# Fitting a nanobody to a crab autophagy-related protein

This site on a crab (Eubrachyura) autophagy-related protein posed a problem of mixed chemistry. Its helices and strands carried acidic, basic and hydrophobic side chains close together, so a binder had to cover greasy surface without burying charges that lacked partners.

Target sequence: MKGYSRRWEFSDQHTVEERKGLARRMKRHQPGNVPVVLGRAAQCRVGTYQELRVSAPGHMSLAQLHLALRTRIEVNPRHSIIFFIGNTLAPVTCTLASLYHNHANTDHFLYVTFCEENFQG

Starting nanobody: QVQLVESGGGLVRPGGSLRLSCAASGSTSDIYLMGWYRQAPGKQRELVARISDDGITRYADSVKGRFTISRDNAKNAVYLQMNSLKPEDTAVYYCNADIVAIGITDYWGQGTQVTVSS

Predicted starting complex, target first:
Amino acid sequence: MKGYSRRWEFSDQHTVEERKGLARRMKRHQPGNVPVVLGRAAQCRVGTYQELRVSAPGHMSLAQLHLALRTRIEVNPRHSIIFFIGNTLAPVTCTLASLYHNHANTDHFLYVTFCEENFQG
Amino acid sequence: QVQLVESGGGLVRPGGSLRLSCAASGSTSDIYLMGWYRQAPGKQRELVARISDDGITRYADSVKGRFTISRDNAKNAVYLQMNSLKPEDTAVYYCNADIVAIGITDYWGQGTQVTVSS
Repeated sequence: MKGYSRRWEFSDQHTVEERKGLARRMKRHQPGNVPVVLGRAAQCRVGTYQELRVSAPGHMSLAQLHLALRTRIEVNPRHSIIFFIGNTLAPVTCTLASLYHNHANTDHFLYVTFCEENFQG
Repeated sequence: QVQLVESGGGLVRPGGSLRLSCAASGSTSDIYLMGWYRQAPGKQRELVARISDDGITRYADSVKGRFTISRDNAKNAVYLQMNSLKPEDTAVYYCNADIVAIGITDYWGQGTQVTVSS
């Protein structure tokens, strides 16, 4: 399975210093939280462009994050959601802390792409 | 939860001035960045000006020297003084805030129309 490439408004519209500053402040305010940029894949068959910035506890899995944000990102509740970081599929059982440790961007944000899948539903 | 409310848009002649205001309400502690973006018909939304909580500013090249962003941290408000307005400044102007909180951290206003026309 190939990953998804997408344009990020956050990195396009913020300097590196601004993004690092945001990440540092989020982590100071809530130690153990992970700063995340969450965006719908451009190749996704359902939904439109969507990009959110989120601060969430590192112990949270992607499954739990999905549940917490489902009203903001889910188009069809019958569909499953898949997640990518760059070209890497991110299993929904992974914690945000583990994904951050392995995949954080140099600006100290974790960039996560999502897409609905409808092959079983 | 944060709500952003813009005001001050309108119709003005070339060379004129307008002052946009935006006030944040709700859970407004720890607002790091506040700013203004604009979107003209058929164009992508673009940054106009941004200001940090300690006063560091950034401007789009097209507005430098004509626009001034300022911020009142006590009121959680941001202002855009727009001088020497040109027809190409015509757009919907959106207030934006980046907050430091658990959950969603980027918030947007509904937009206010600025029209610069003879």

All structures and binding outcomes here were predicted by computation, and none was measured. Each trial was made on the working design, meaning the best so far, and compared with it. Residues belong to the nanobody unless marked as the target's, and numbering runs sequentially along each chain.

## Trial 1: Arg58Gln

Basically, Arg58Gln pushed predicted binding downward. In CDR2, Arg58 had hydrogen-bonded to the backbone of target Gln13 and rested against target Thr15. Glutamine is shorter and neutral, so it may have served neither role well, but the variant could not be placed reliably.

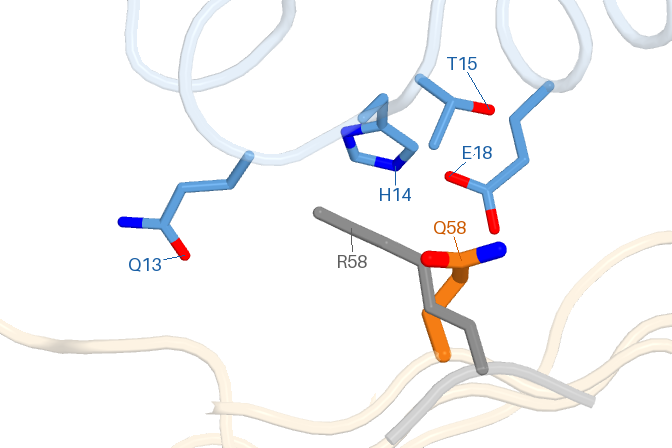
Arg58Gln, with the old side chain in gray, the new one in orange, and target Gln13, His14, Thr15 and Glu18 in blue. In every panel, a dashed line is a polar contact in that particular model; the text counts only contacts that most of the models share.

## Trial 2: Ile99Val

For the Ile99Val variant, the interface was predicted to bind about as well as before. Either side chain at this CDR3 position only grazed target Met26, so losing a methyl group probably mattered little. Ile99 stayed.

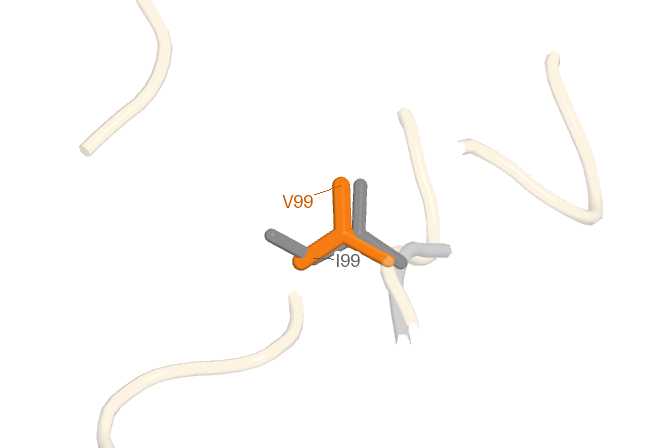
Ile99Val, with no target residue near enough to draw.

## Trial 3: Val100Thr

Note on Val100Thr: computed binding went down. Val100 in CDR3 had nestled against target Arg25 and His29. Threonine keeps the shape but trades a methyl for a hydroxyl, suggesting that nonpolar contact mattered, though there was no dependable model to check.

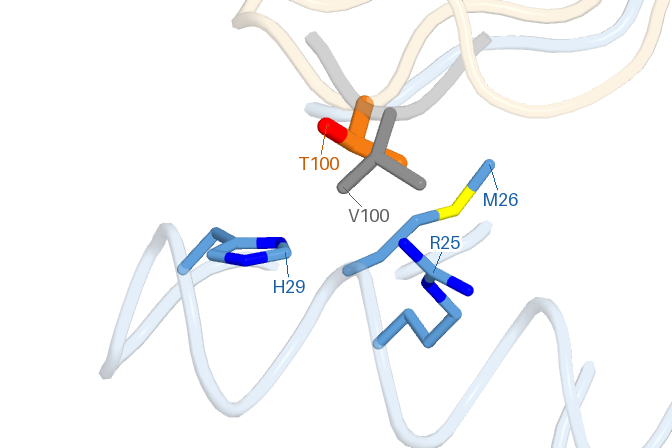
Val100Thr beside target Arg25, Met26 and His29.

## Trial 4: Arg58Lys

The Arg58Lys variant's affinity was estimated to be lower than that of the working design, and its placement was uncertain. Positive charge alone was apparently insufficient. Arginine's flat guanidinium group may have better suited the backbone of target Gln13 and the surface of target Thr15.

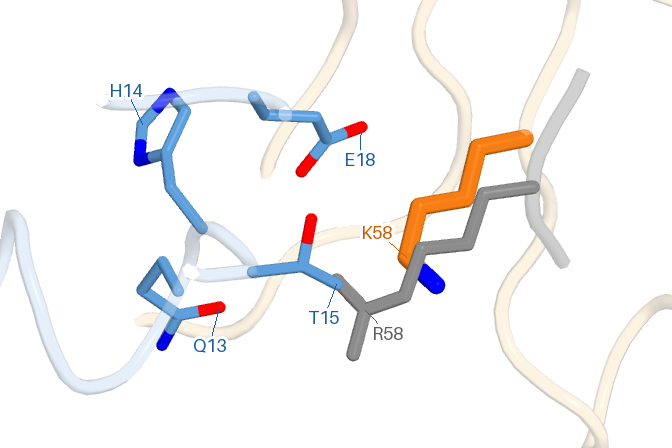
Arg58Lys near target Gln13, Thr15 and Glu18.

## Trial 5: Asp53Ala

The modelled complex with the Asp53Ala variant bound less tightly than the working design did. Asp53 in CDR2 had formed a salt bridge with target Arg25, which alanine hardly reached. Asp30 picked up a bridge to that arginine, evidently without covering the loss.

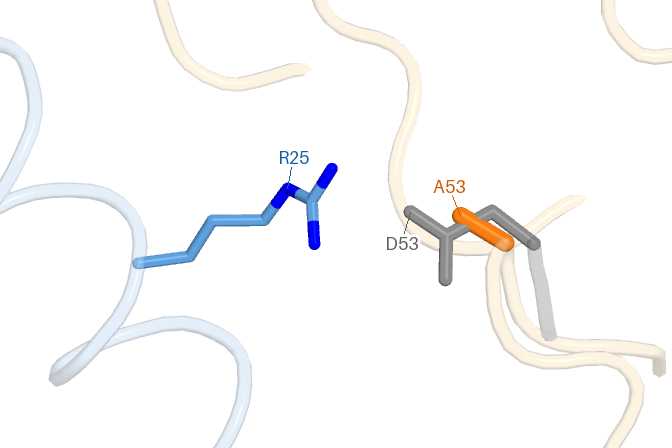
Asp53Ala beside target Arg25.

## Trial 6: Arg50Lys

Arg50Lys was a predicted gain for binding and was carried forward. The CDR2 lysine kept the salt bridge and packing with target Glu18 and the hydrogen bond to the backbone of target Gln13, but gave up packing against target His14. Elsewhere, Leu33 left target Leu22, while Leu47 and Asp106 lost hydrogen bonds. These losses did not explain the improvement.

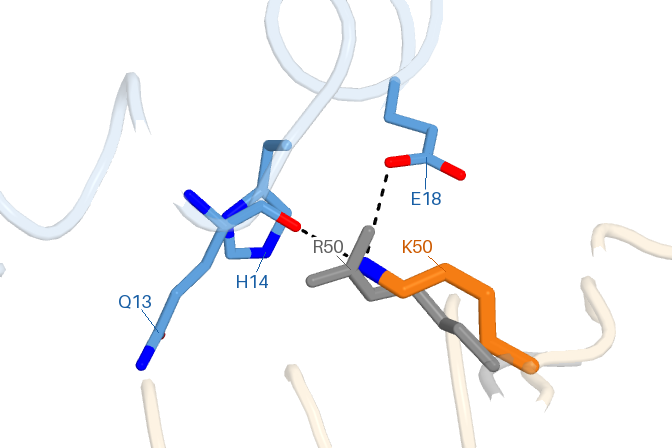
Arg50Lys with target Gln13, His14 and Glu18.

## Trial 7: Ile99Val

Basically, Ile99Val, now alongside Lys50, left predicted binding about where it was. Isoleucine and valine both merely brushed target Leu22 and Met26, consistent with a peripheral position. The change was not kept.

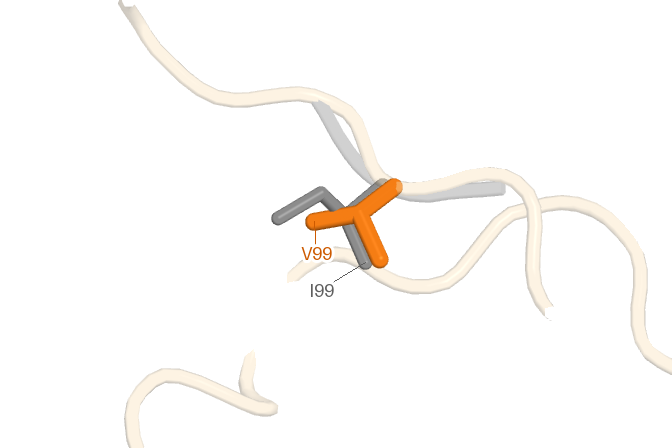
Ile99Val, with no target residue within drawing distance.

## Trial 8: Asp53Asn

For the Asp53Asn variant, the interface was predicted to bind far worse. The salt bridge to target Arg25 disappeared, although Asp106 regained a hydrogen bond to the backbone of target Arg53. Asparagine is nearly aspartate's size, which pointed to the missing charge as the cause.

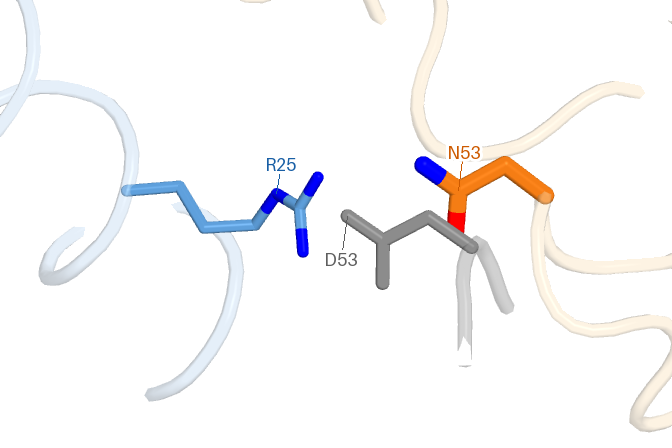
Asp53Asn beside target Arg25.

## Trial 9: Leu33Asp

Note on Leu33Asp: expected binding went down sharply. Leu33 in CDR1 had been leaning on target Glu18. A carboxylate there could have repelled that glutamate and cost nonpolar contact, but no trustworthy structure emerged to show it.

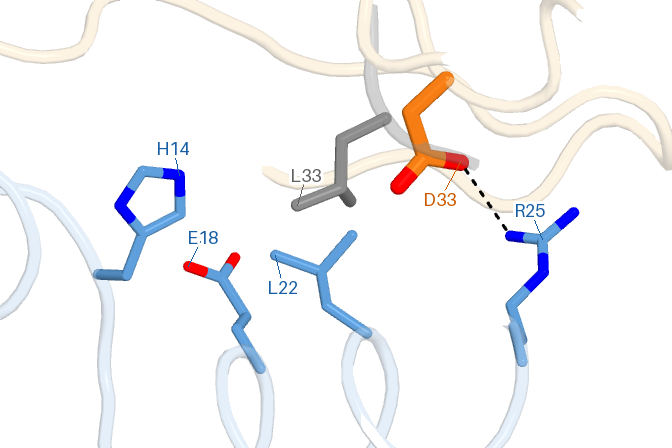
Leu33Asp among target His14, Glu18, Leu22 and Arg25.

## Trial 10: Gly103Gln

The Gly103Gln variant's affinity was estimated to be lower than the working design's. This CDR3 position kept its backbone-to-backbone hydrogen bond with target Ser55, but Ile102 lost contact with target Gln30, and Arg45 its salt bridge to target Glu9. Adding a side chain may have nudged the loop.

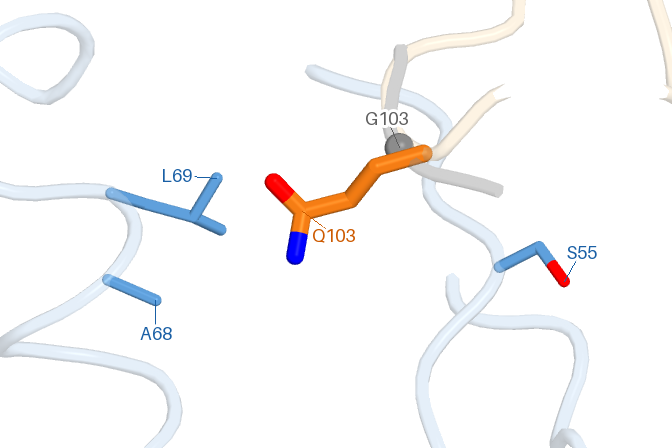
Gly103Gln near target Ser55, Ala68 and Leu69.

## Trial 11: Tyr32Leu

The modelled complex with the Tyr32Leu variant bound less tightly. The CDR1 tyrosine had covered target Glu18, Gly21, Leu22 and Arg25, whereas leucine reached only the last two. Other contacts shifted both ways, with Lys50 gaining a hydrogen bond to target His14 as Asp98 lost one. The broad ring probably fitted this helix better.

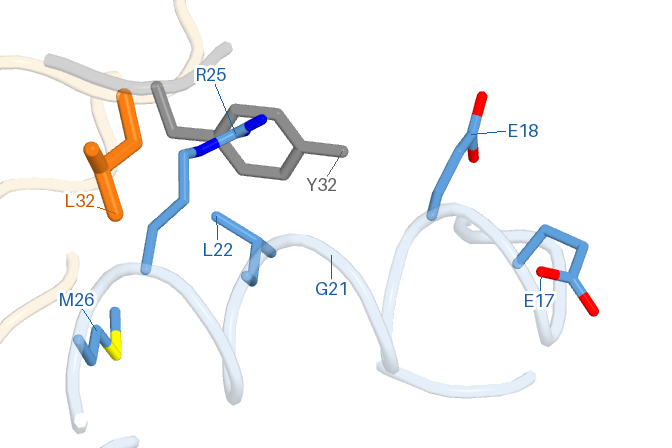
Tyr32Leu against target Glu18, Gly21, Leu22 and Arg25.

## Trial 12: Lys50Asp

Lys50Asp was a large predicted loss for binding, and left the complex poorly defined. Lysine had paired with target Glu18 and donated a hydrogen bond to the backbone of target Gln13. Reversing the charge likely removed both interactions and added repulsion.

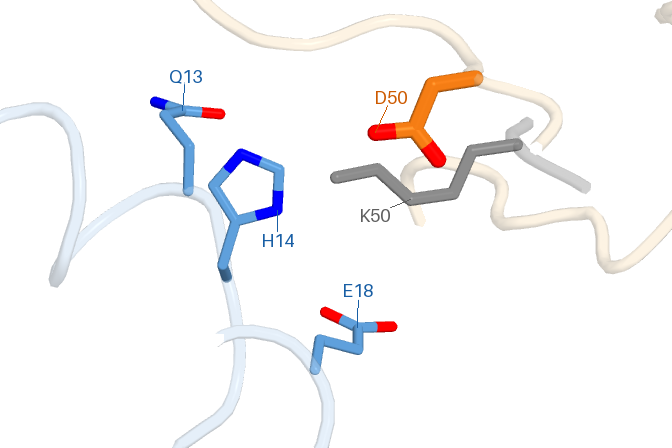
Lys50Asp with target Gln13, His14 and Glu18.

## Trial 13: Ala101Gln

Basically, Ala101Gln pushed predicted binding upward, and it joined the working design. Both residues at this CDR3 position only skimmed target Gln30 and Ser55. Trp108 gained packing against target Gln13, while Arg45 lost its bridge to target Glu9. The contacts offered no clear explanation.

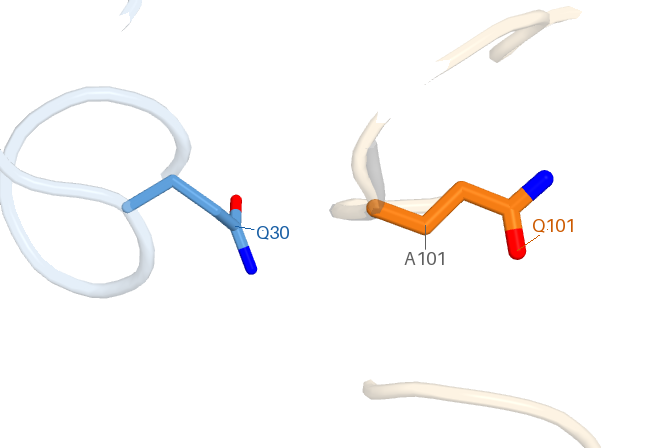
Ala101Gln beside target Gln30.

## Trial 14: Asp54Trp, Arg58Ser and Thr105Asn

For the variant with Asp54Trp, Arg58Ser and Thr105Asn, the interface was predicted to bind far worse, with no reliable arrangement. Asp54 in CDR2 had scarcely met target Arg25, but Arg58 had by now added a salt bridge to target Glu18. Thr105 in CDR3 had touched target Met26 and hydrogen-bonded to the backbone of target Arg53. No single change could be blamed.

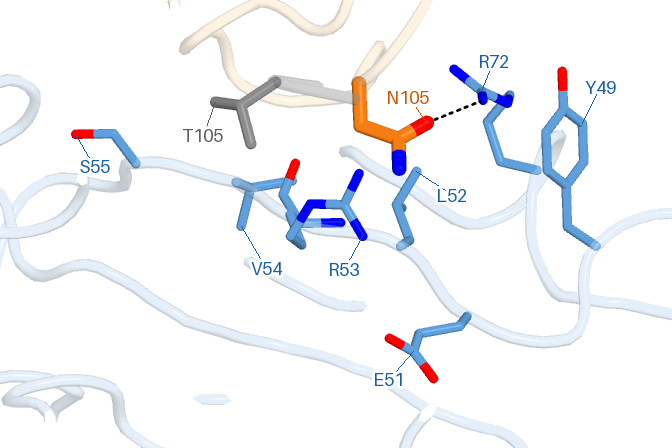
Thr105Asn near target Leu52, Arg53, Val54 and Ser55.

## Trial 15: Leu33Ser

Note on Leu33Ser: computed binding fell steeply. Leucine had lain against target Glu18, whereas serine made no lasting contact. Tyr37 and Lys50 also lost hydrogen bonds to the backbone of target Gln13, though other polar contacts formed. Since serine is neutral, lost bulk seemed to matter here even without repulsion.

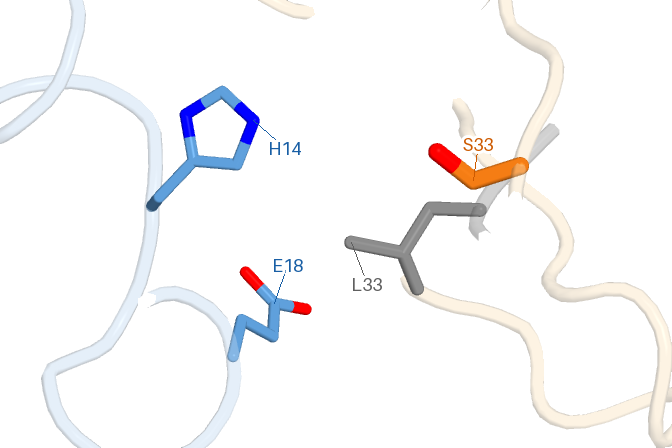
Leu33Ser near target His14 and Glu18.

## Trial 16: Asp53Gly

The Asp53Gly variant's affinity was estimated to be far below the working design's. The salt bridge to target Arg25 vanished, and Asp30 again stepped in without rescuing the result. Alanine, asparagine and glycine together suggested that the acid was needed at position 53 itself.

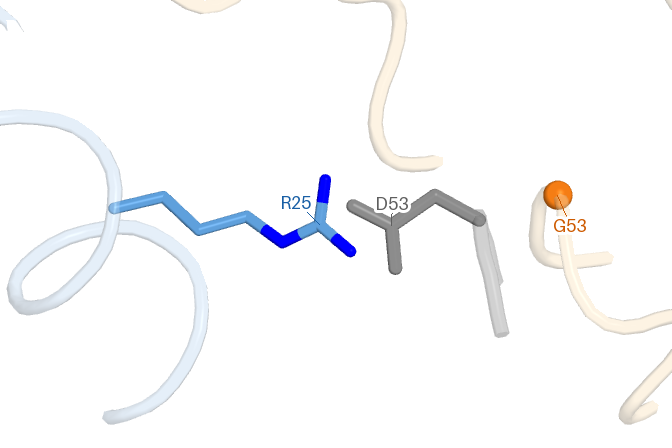
Asp53Gly beside target Arg25.

## Trial 17: Leu33Asp, Lys50Arg and Thr105Ser

With Leu33Asp, Lys50Arg and Thr105Ser, the modelled complex bound more tightly than the working design did, and all three were kept. The nanobody shifted on the target. Position 33 exchanged packing against target Glu18 for a salt bridge with target Arg25. Position 50 left target Gln13 and Glu18 to lie against target Leu22. Ser105 gave up threonine's contact with target Met26, but met target Val54 and extended the hydrogen bonding to target Arg53.

Leu33Asp alone had fared badly, and lysine had earlier beaten arginine. The shift plausibly gave the new acid a positive partner, but the credit belonged to the combination.

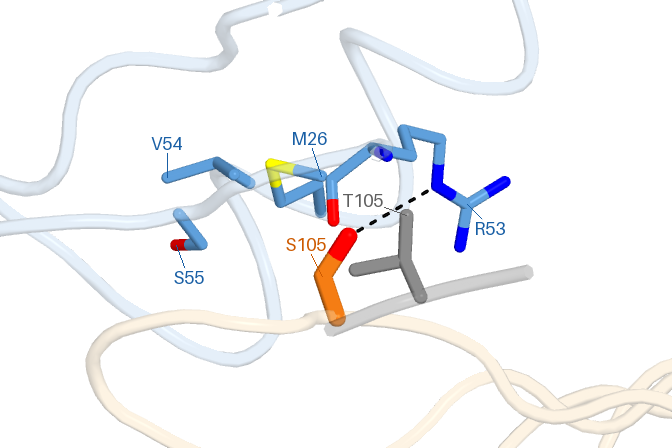
Thr105Ser with target Met26, Arg53, Val54 and Ser55.

## Trial 18: Val100Ile, Ile102Leu and Gly103Leu

Together, Val100Ile, Ile102Leu and Gly103Leu were a large predicted loss for binding. Val100 had contacted target Gln30, Ile102 had sat against target Ala56 and Pro57, and Gly103 had paired backbones with target Ser55. Extra bulk may have crowded CDR3, but the variant's placement was uncertain and the effects could not be separated.

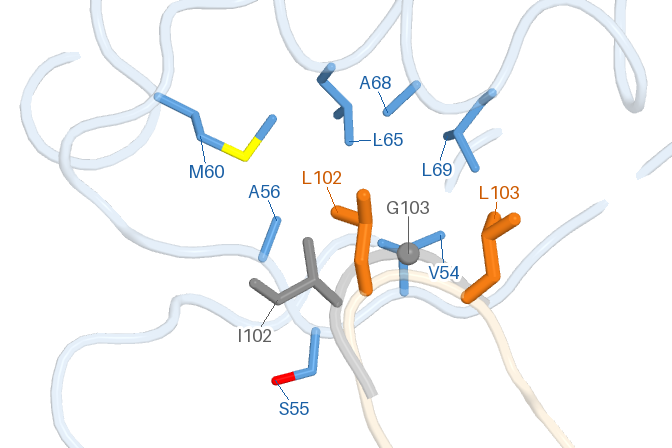
Ile102Leu and Gly103Leu near target Ser55, Ala56, Met60 and Leu69.

## Trial 19: Tyr32Phe, Asp98Gly and Ser105Val

Basically, Tyr32Phe, Asp98Gly and Ser105Val pushed predicted binding far downward, leaving no convincing complex. Tyr32 had rested on target Arg25 and His29. In CDR3, Asp98 had held target Arg53 by a salt bridge and Ser105 by hydrogen bonds. Stripping polar partners from that arginine was a plausible cause, though no change was isolated.

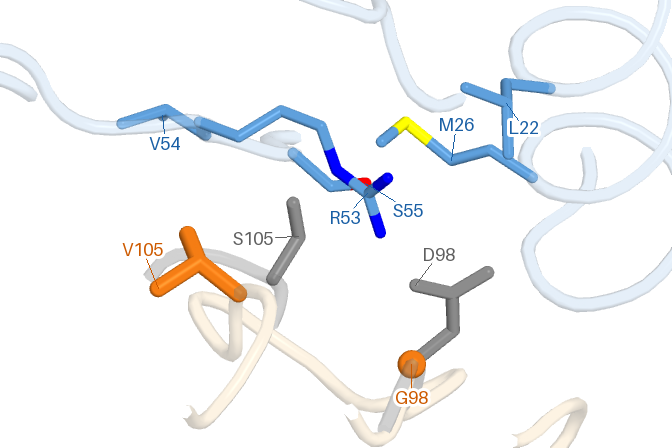
Ser105Val and Asp98Gly, laid onto the earlier design's pose, near target Leu22, Met26, Arg53 and Val54.

## What this target wants from a binder

The best design came from trial 17 and was predicted to bind far better than the start, with a confidently modelled interface. It carried Leu33Asp, Ala101Gln and Thr105Ser, with position 50 back at arginine.

Final sequence: QVQLVESGGGLVRPGGSLRLSCAASGSTSDIYDMGWYRQAPGKQRELVARISDDGITRYADSVKGRFTISRDNAKNAVYLQMNSLKPEDTAVYYCNADIVQIGISDYWGQGTQVTVSS

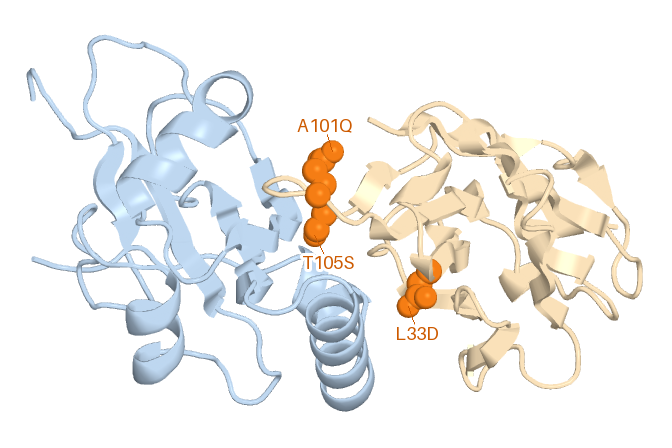
The final complex, with the target in pale blue, the nanobody in pale orange, and side chains that differ from the start as orange spheres.

The predictions favored acids facing the target's arginines. Asp53 opposite target Arg25 had the strongest support. In the final model Asp33 joined it, and Asp98 paired with target Arg53. Tyrosine was preferred to leucine at 32, and arginine to lysine or glutamine at 58, although both were isolated only before the shift.

Along the target's strand, the favored CDR3 used small Gly103 and Ser105 for backbone pairing, with glutamine at 101 and nonpolar residues at 100, 102 and 104. Ile104 lay against target Leu52, Leu69 and Arg72 but was never varied. Neither were framework Tyr37, Gln44, Arg45 and Leu47, which covered target Asp12 to His14.

The predictions disfavored neutralizing 53, an acid at 50, threonine at 100 and bulk at 103. Positions 33 and 50 appeared to depend on context: leucine and lysine were favored while facing target Glu18, and aspartate and arginine only as a set with Ser105 in the shifted arrangement.